# Reviewing a minibinder against a Ramlibacter L,D-transpeptidase

A strand tryptophan marked this site on the Ramlibacter L,D-transpeptidase, with an isoleucine and a histidine nearby and a proline and a tyrosine in the surrounding loops. Nobody measured binding: every structure and outcome here came from computational prediction.

Target sequence: MADWAAHAGDNAGLPFAVIDKVDGRIFMYDAQGRLQAAAPALTGAAAGDQSVPGIGERQIAAIRPEERTTPAGRFQVRMGFTPKGEDIVWVDYDNAVALHRVVTHVPQERRLQRLASKVPQDRRITYGCINVPADFYDNVVKPAFAGGGVVYILPEQRQPQELFGPGAGALAGR

Starting binder, 69 residues: QVSLDDFPGIPKRFRPYLRFFIRRAEQREGGLSVDELFELFLDALYDNMAFFTEEDLRLFEEVFERLKQ

The two are predicted to dock like this:
């Protein structure tokens, strides 16, 4: 995946992330496709590679469990913010999919414990957003994406080469 | 009176929150200033994980500035 992106110029000379929903991980690469860092990541609770049409226009309480997918695809990042003034990375703004520091305002979800789990299924909890450890966000993601970036979310219901083309599957973080 | 029709760039997901606080501001309920209502609007967004862009924030601020007039 990473060598393909950099060699083909698909990342447009920008740093990029690869999200592996199966293993619940994020991999950060420089513009040349060199791995810089990796961390556990929380993703959508539901298996699936597409956002339900109109999902970005719904309030969070109206998102059904089967609709809580993190979409697969190639996304150009866009800066965003929480209402408390914390920066976040928009992955798919129209479908309300962001990459951000792990949120803990619902303690019953135990998101910090889920990030520390060695069981990838424990990291399937969000409504679609990608949560990463706060130190990983601050020290790796934020500096890497300061001038822009790309996020590749790997499919989980099909092979990466079906979505991104030949060669992508060899580098899916496996 | 402030109409959200004048702000077509504001995503639909934010509009119920804005309408609620616009109505409270126009009715002058509870003696809250427009600035206090803006902070409550942001709290409501935060409680619902309704994040935004810098452009969204600029538009929200413009709405609330018109309420001061």
């Amino acid at each position: 995946m990473a060598d393909w992106a950099a060699h083909a110029g698909d990342n447009a000379g920008l740093p990029f992330a690869v999200i592996d929903k199966v293993d619940g991980r994020i991999f950060m690469y420089d513009a040349q496709g060199r791995l810089q860092a990796a961390a556990p990541a929380l993703t959508g609770a539901a298996a699936g590679d597409q956002s339900v049409p109109g999902i970005g226009e719904r309030q969070i309480a109206a998102i059904r469990p089967e609709e809580r997918t993190t979409p697969a695809g190639r996304f150009q990042v866009r800066m965003g913010f929480t209402p408390k003034g914390e920066d976040i990375v928009w992955v798919d703004y129209d479908n309300a999919v962001a990459l951000h520091r792990v949120v803990t305002h619902v303690p019953q979800e135990r998101r910090l414990q889920r990030l520390a789990s060695k069981v990838p299924q424990d990291r399937r909890i969000t409504y679609g957003c990608i949560n990463v450890p706060a130190d990983f966000y601050d020290n790796v993601v934020k500096p890497a994406f300061a001038g822009g970036g790309v996020v590749y979310i790997l499919p989980e219901q099909r092979q990466p080469q079906e979505l991104f083309g030949p060669g992508a599957g060899a580098l899916a973080g496996r | 009176q402030v109409s959200l029709d004048d702000f077509p760039g504001i995503p639909k997901r934010f509009r119920p929150y804005l309408r609620f606080f616009i109505r409270r501001a126009e009715q002058r309920e509870g003696g809250l200033s427009v600035d206090e209502l803006f902070e409550l609007f942001l709290d409501a967004l935060y409680d619902n994980m309704a994040f935004f862009t810098e452009e969204d924030l600029r538009l929200f601020e413009e709405v609330f500035e018109r309420l001061k007039q």

In the starting model, the binder's first helix met target G56, E57 and Y93, while its second lay against target T82, P83 and K84. The following loop, binder M49 to T53, crossed the target's strands and led into helix 3. Each design mutated the incumbent, the best binder up to that point, and was compared with it.

## 1. P11I + F52W

In the P11I + F52W variant, predicted binding was weaker than in the incumbent. Binder loop residue P11 had rested on target Y93, and F52 on target F81, T82 and P83. The variant could not be placed reliably, and neither mutation could be blamed alone.

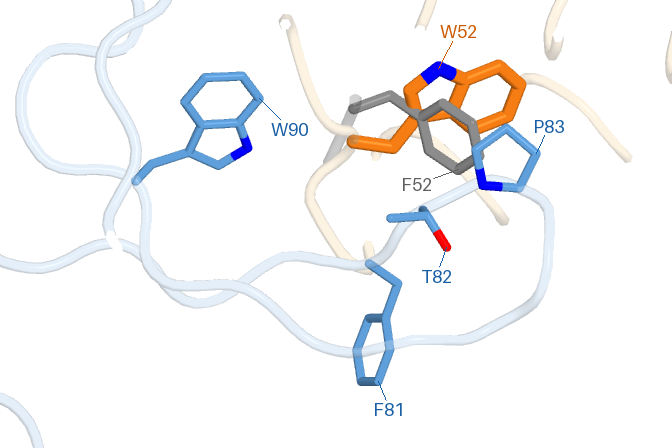
F52W near target F81, T82, P83 and W90, with the old side chain gray, the new one orange and target residues blue. Only one of the repeated predictions is pictured each time, with dashes for its possible hydrogen bonds; the text counts only contacts that most of the models share.

## 2. D56N

D56N diminished the predicted affinity. In helix 3, the binder's aspartate had hydrogen-bonded to target Y93. Asparagine is similar in size but a weaker acceptor, so the carboxylate may have mattered, though no dependable pose confirmed this.

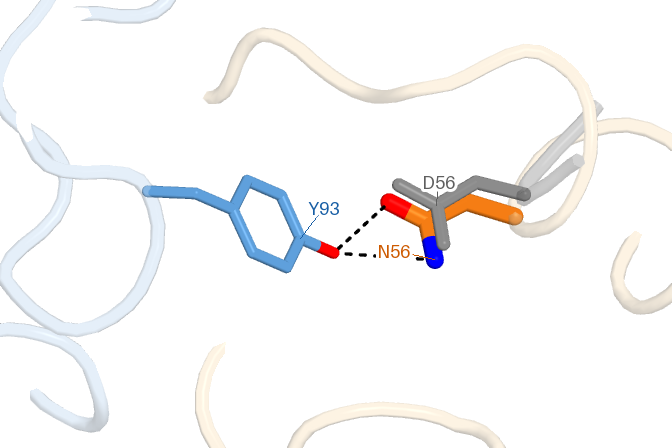
D56N beside target Y93.

## 3. L42I

The L42I variant's modelled grip was looser than before. This helix 2 leucine had leaned on target P83. The new contacts were uncertain, but isoleucine branches closer to the backbone and may have suited the helix or the proline ring less well.

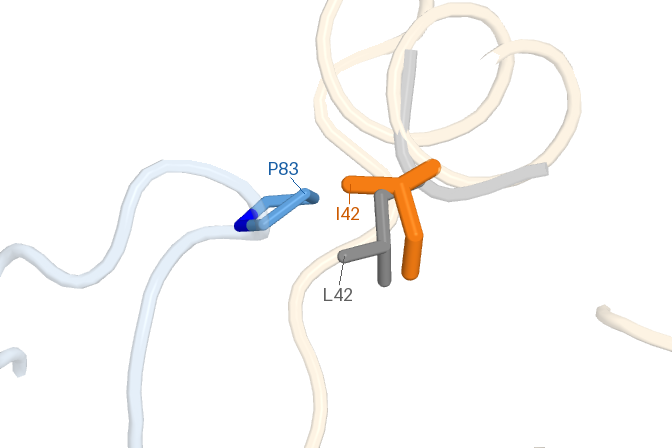
L42I beside target P83.

## 4. F51P

Introduced into the binder, F51P compromised the expected affinity. The loop phenylalanine had nestled among target T82, P83, I88, W90 and H100. Proline gave no trustworthy complex, plausibly because it removed the aromatic ring and constrained the backbone.

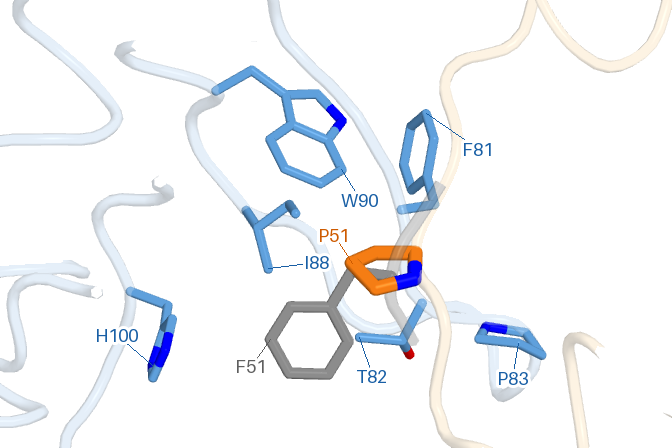
F51P among target T82, P83, I88, W90 and H100.

## 5. M49I + E54Y

With M49I + E54Y, the computed association was weaker than the incumbent's. Binder M49 had reached from the loop to target I60 and H105, while E54 in helix 3 only grazed target F81. The variant's placement was unresolved, leaving the cause open.

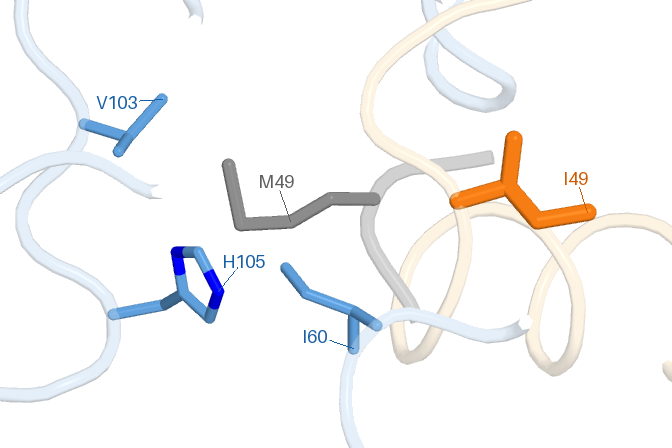
M49I, overlaid on the earlier design's pose, near target I60, V103 and H105.

## 6. F51H

Predicted affinity fell with F51H. Histidine kept a ring at the binder position facing target I88 and W90, but no convincing pose emerged. Being smaller and more polar, it probably matched those hydrophobic neighbors poorly.

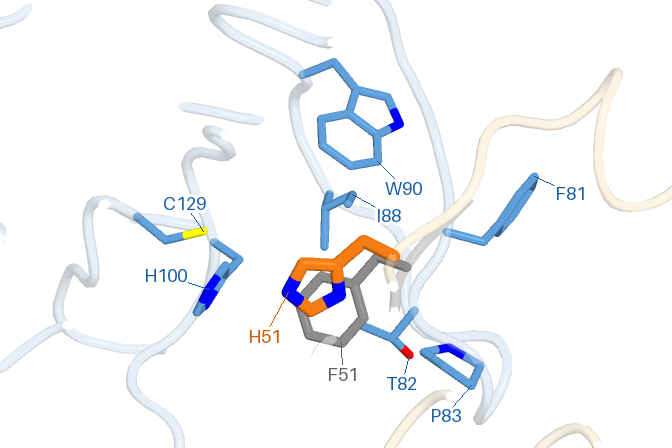
F51H with target I88, W90, H100 and C129.

## 7. F51L + F52I

The F51L + F52I variant was predicted to hold the target more loosely. It lost both of the binder loop's aromatic rings, one formerly against target W90 and the other along target F81. Without a reliable model, their effects could not be separated.

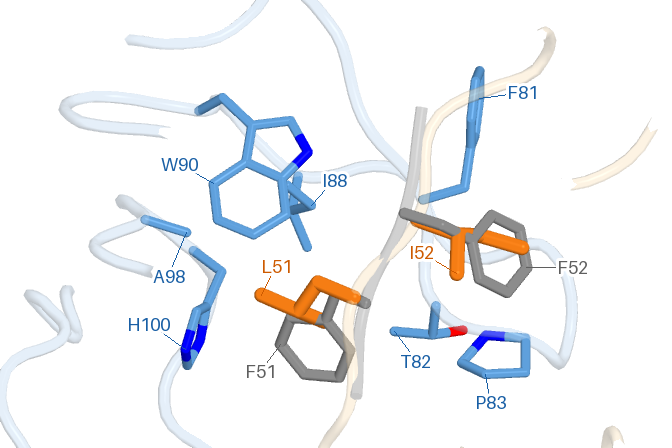
F51L + F52I near target F81, P83, I88 and W90.

## 8. F52G + D56P

Introducing F52G + D56P impaired the computed affinity. Glycine removed the side chain lying along target F81 to P83, and proline removed the acceptor for target Y93. The pose was uncertain; a floppier loop or a distorted helix 3 could also have contributed.

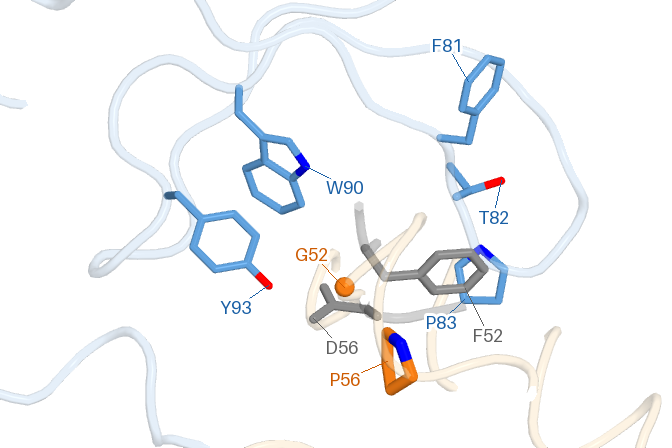
F52G + D56P near target F81, P83, W90 and Y93.

## 9. N48R

In the N48R variant, modelled binding was weaker than in the incumbent. This helix 2 asparagine had merely brushed target I60, and the arginine could not be located with confidence. The contacts did not explain the loss.

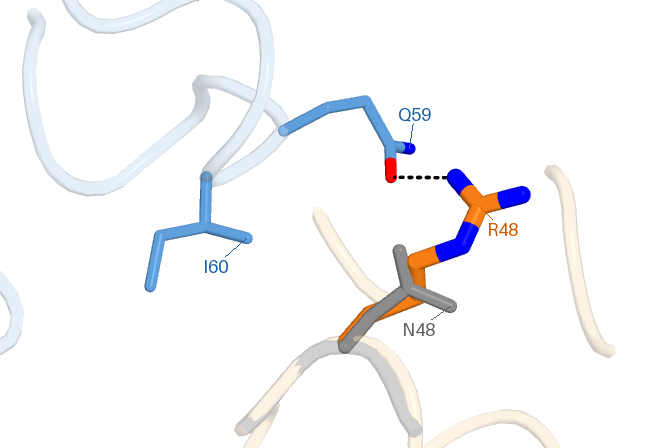
N48R beside target Q59 and I60.

## 10. Y46L + F52N

Y46L + F52N lowered the expected affinity. Binder Y46, in helix 2, had covered target T82, P83 and K84, overlapping the stretch touched by binder F52. No credible pose remained, perhaps because both replacements offered less surface for packing.

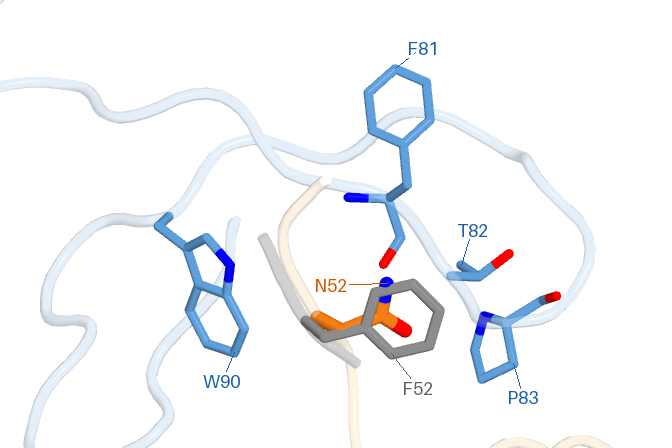
F52N near target F81, T82, P83 and W90.

## 11. F51M

The F51M variant's predicted grip was looser than the incumbent's. Methionine was hydrophobic like the original, yet yielded no settled pose. The hollow lined by target I88, W90 and H100 seemed to need phenylalanine's flat, rigid shape too.

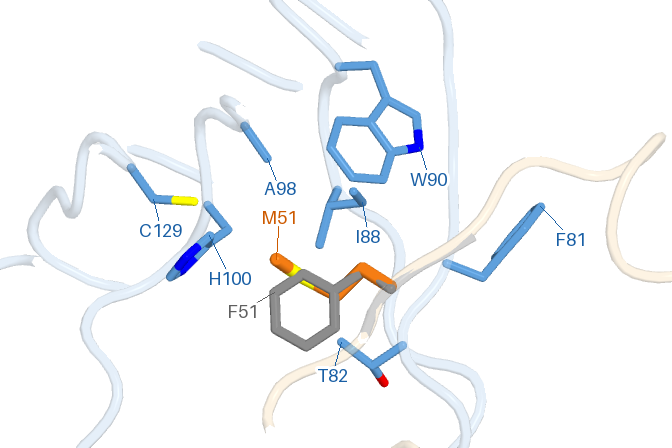
F51M among target I88, W90, A98 and H100.

## 12. F14L + E54D

Placed in the binder, F14L + E54D compromised the modelled affinity. F14 in helix 1 had only skimmed target Y93, as binder E54 had target F81. Such marginal contacts gave no explanation, and the new arrangement was unreliable.

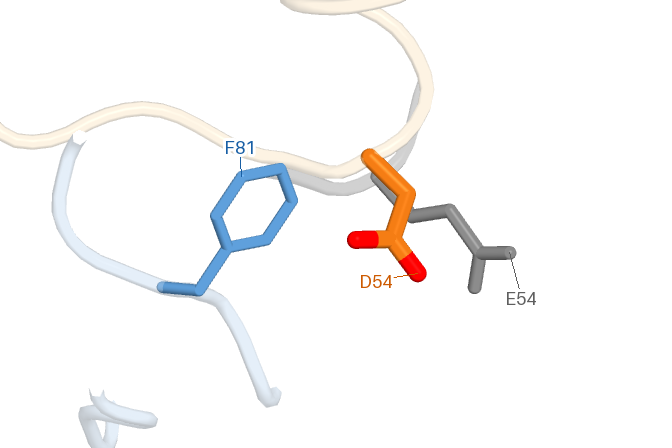
E54D beside target F81.

## 13. A50N + F52D

With A50N + F52D, predicted binding was weaker than before. Binder loop residue A50 had scarcely reached target P83, whereas F52 lay against target F81 to P83. Putting a charge on that largely nonpolar surface may have been costly, although the pose was too doubtful to tell.

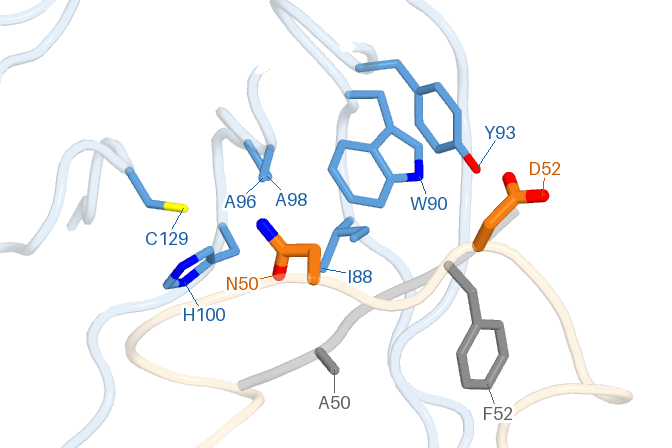
A50N + F52D with target I88, W90, Y93 and H100.

## 14. L42K + F51L

Computed affinity declined with L42K + F51L. The pair put a charge where the binder had met target P83 and shrank the side chain facing target W90. Either could have hurt, and no firm pose resulted. The starting binder remained the incumbent.

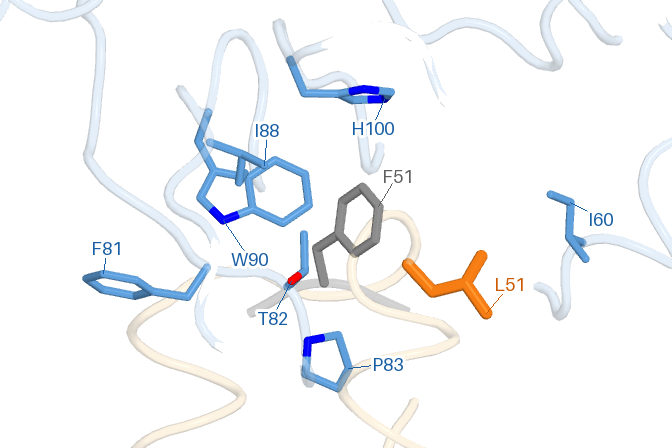
F51L, overlaid on the earlier design's pose, among target P83, I88, W90 and H100.

## 15. F52L + E54D

The F52L + E54D variant's predicted grip was far tighter than before, and both mutations were carried forward. Binder L52 kept the backbone-to-backbone hydrogen bond with target F81 and the packing against target F81 and P83. It left target T82, and its backbone gained a hydrogen bond to target W90. Binder D54, like the glutamate, only grazed target F81.

Elsewhere, binder Y46 gained a hydrogen bond to target E86, binder L57 met target F81, and binder F51 exchanged target P83 for A98. The salt bridge from binder D43 to target K84 disappeared. The smaller leucine may have let the loop seat more closely, but neither mutation was tested alone.

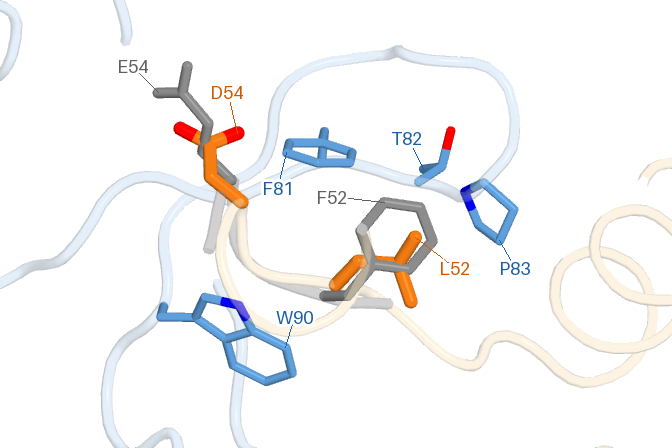
F52L + E54D near target F81, T82, P83 and W90.

## 16. T53D

Introduced into the new incumbent, T53D improved the predicted affinity and was kept. The loop threonine had touched target R78 and Y93. Aspartate stayed against the tyrosine and formed a salt bridge with the arginine, a charge pairing that plausibly drove the gain.

Binder R13 also gained a backbone-to-backbone hydrogen bond with target E57. Binder D43 recovered its bridge to target K84, while binder Y46 lost its bond to target E86.

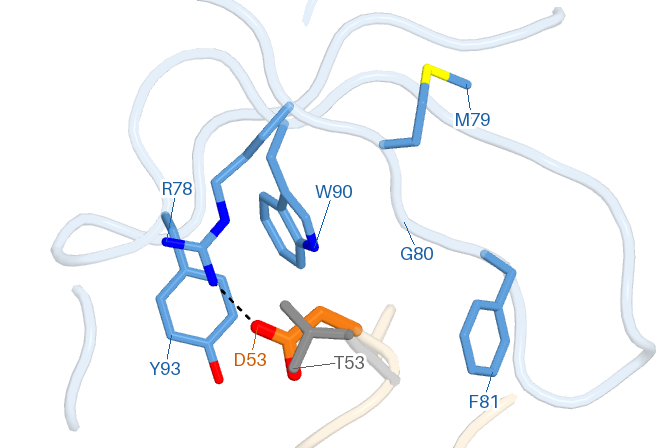
T53D near target R78, F81, W90 and Y93.

## 17. A50E + D53R

In the A50E + D53R variant, modelled binding was stronger, making it the incumbent. Where alanine had hardly touched target P83, binder E50 lay against target I60 and hydrogen-bonded to its backbone. Binder R53 gave up the salt bridge to target R78 but added a hydrogen bond to its packing against target Y93.

Binder Y46 regained its bond to target E86, and binder M49 left target I60. The new hydrogen bonds may have outweighed the lost bridge, though credit belonged only to the pair.

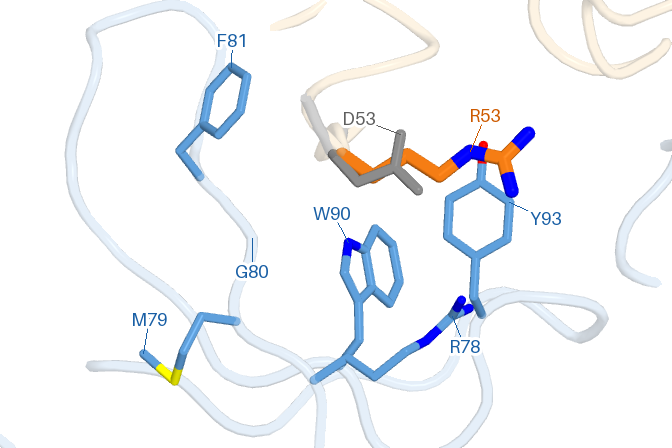
D53R near target R78, F81, W90 and Y93.

## 18. Y46Q + L52M

Y46Q + L52M diminished the expected affinity, so the incumbent stayed. Binder Q46 still touched target P83 and K84, and hydrogen-bonded to target T82 and the K84 backbone, but lacked the tyrosine's contacts with target E86 and H105. Binder M49 also lost touch with target Y127. Since binder M52 preserved the leucine's contacts, the missing tyrosine was the likelier cause, though it was not isolated.

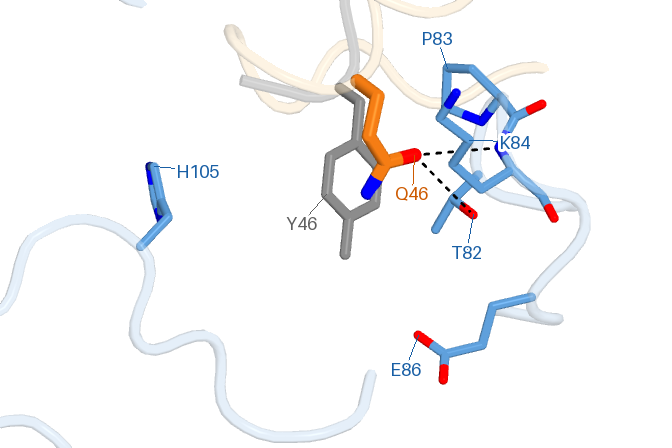
Y46Q among target T82, P83, K84, E86 and H105.

## What the predictions favored

Design 17 was the best overall, predicted to bind far better than the start through a confidently modelled interface. It carried A50E + F52L + T53R + E54D.

Final sequence: QVSLDDFPGIPKRFRPYLRFFIRRAEQREGGLSVDELFELFLDALYDNMEFLRDEDLRLFEEVFERLKQ

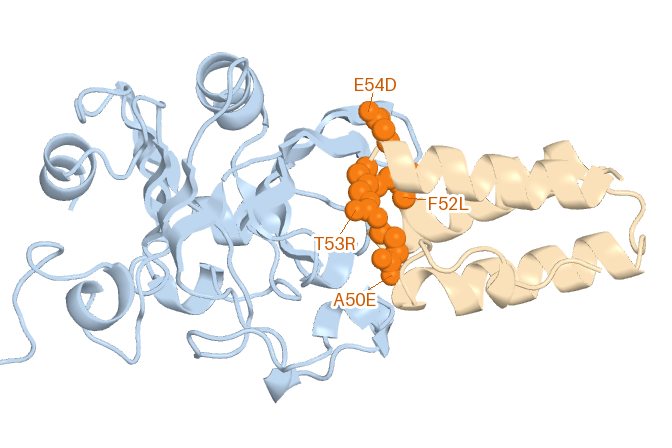
The final complex, with the target pale blue, the binder pale orange and side chains differing from the start as orange spheres.

The predictions favored an interface centered on the binder loop, with phenylalanine at 51 against target I88, W90, A98 and H100. Next to it they favored leucine at 52, its backbone bonded to target F81 and W90, together with aspartate at 54. Polar side chains suited the flanks: at 53, either aspartate facing target R78 or, better when paired with glutamate at 50 reaching target I60, arginine facing target Y93.

On the binder's helices, the models preferred leucine at 42 against target P83, tyrosine at 46 reaching target E86 and H105, and aspartate at 56 bonded to target Y93. They argued against proline, histidine or methionine at 51, arginine at 48, and even the conservative L42I and D56N. Those losses were all computed on the starting binder and lacked reliable poses, so they showed what to avoid more clearly than why.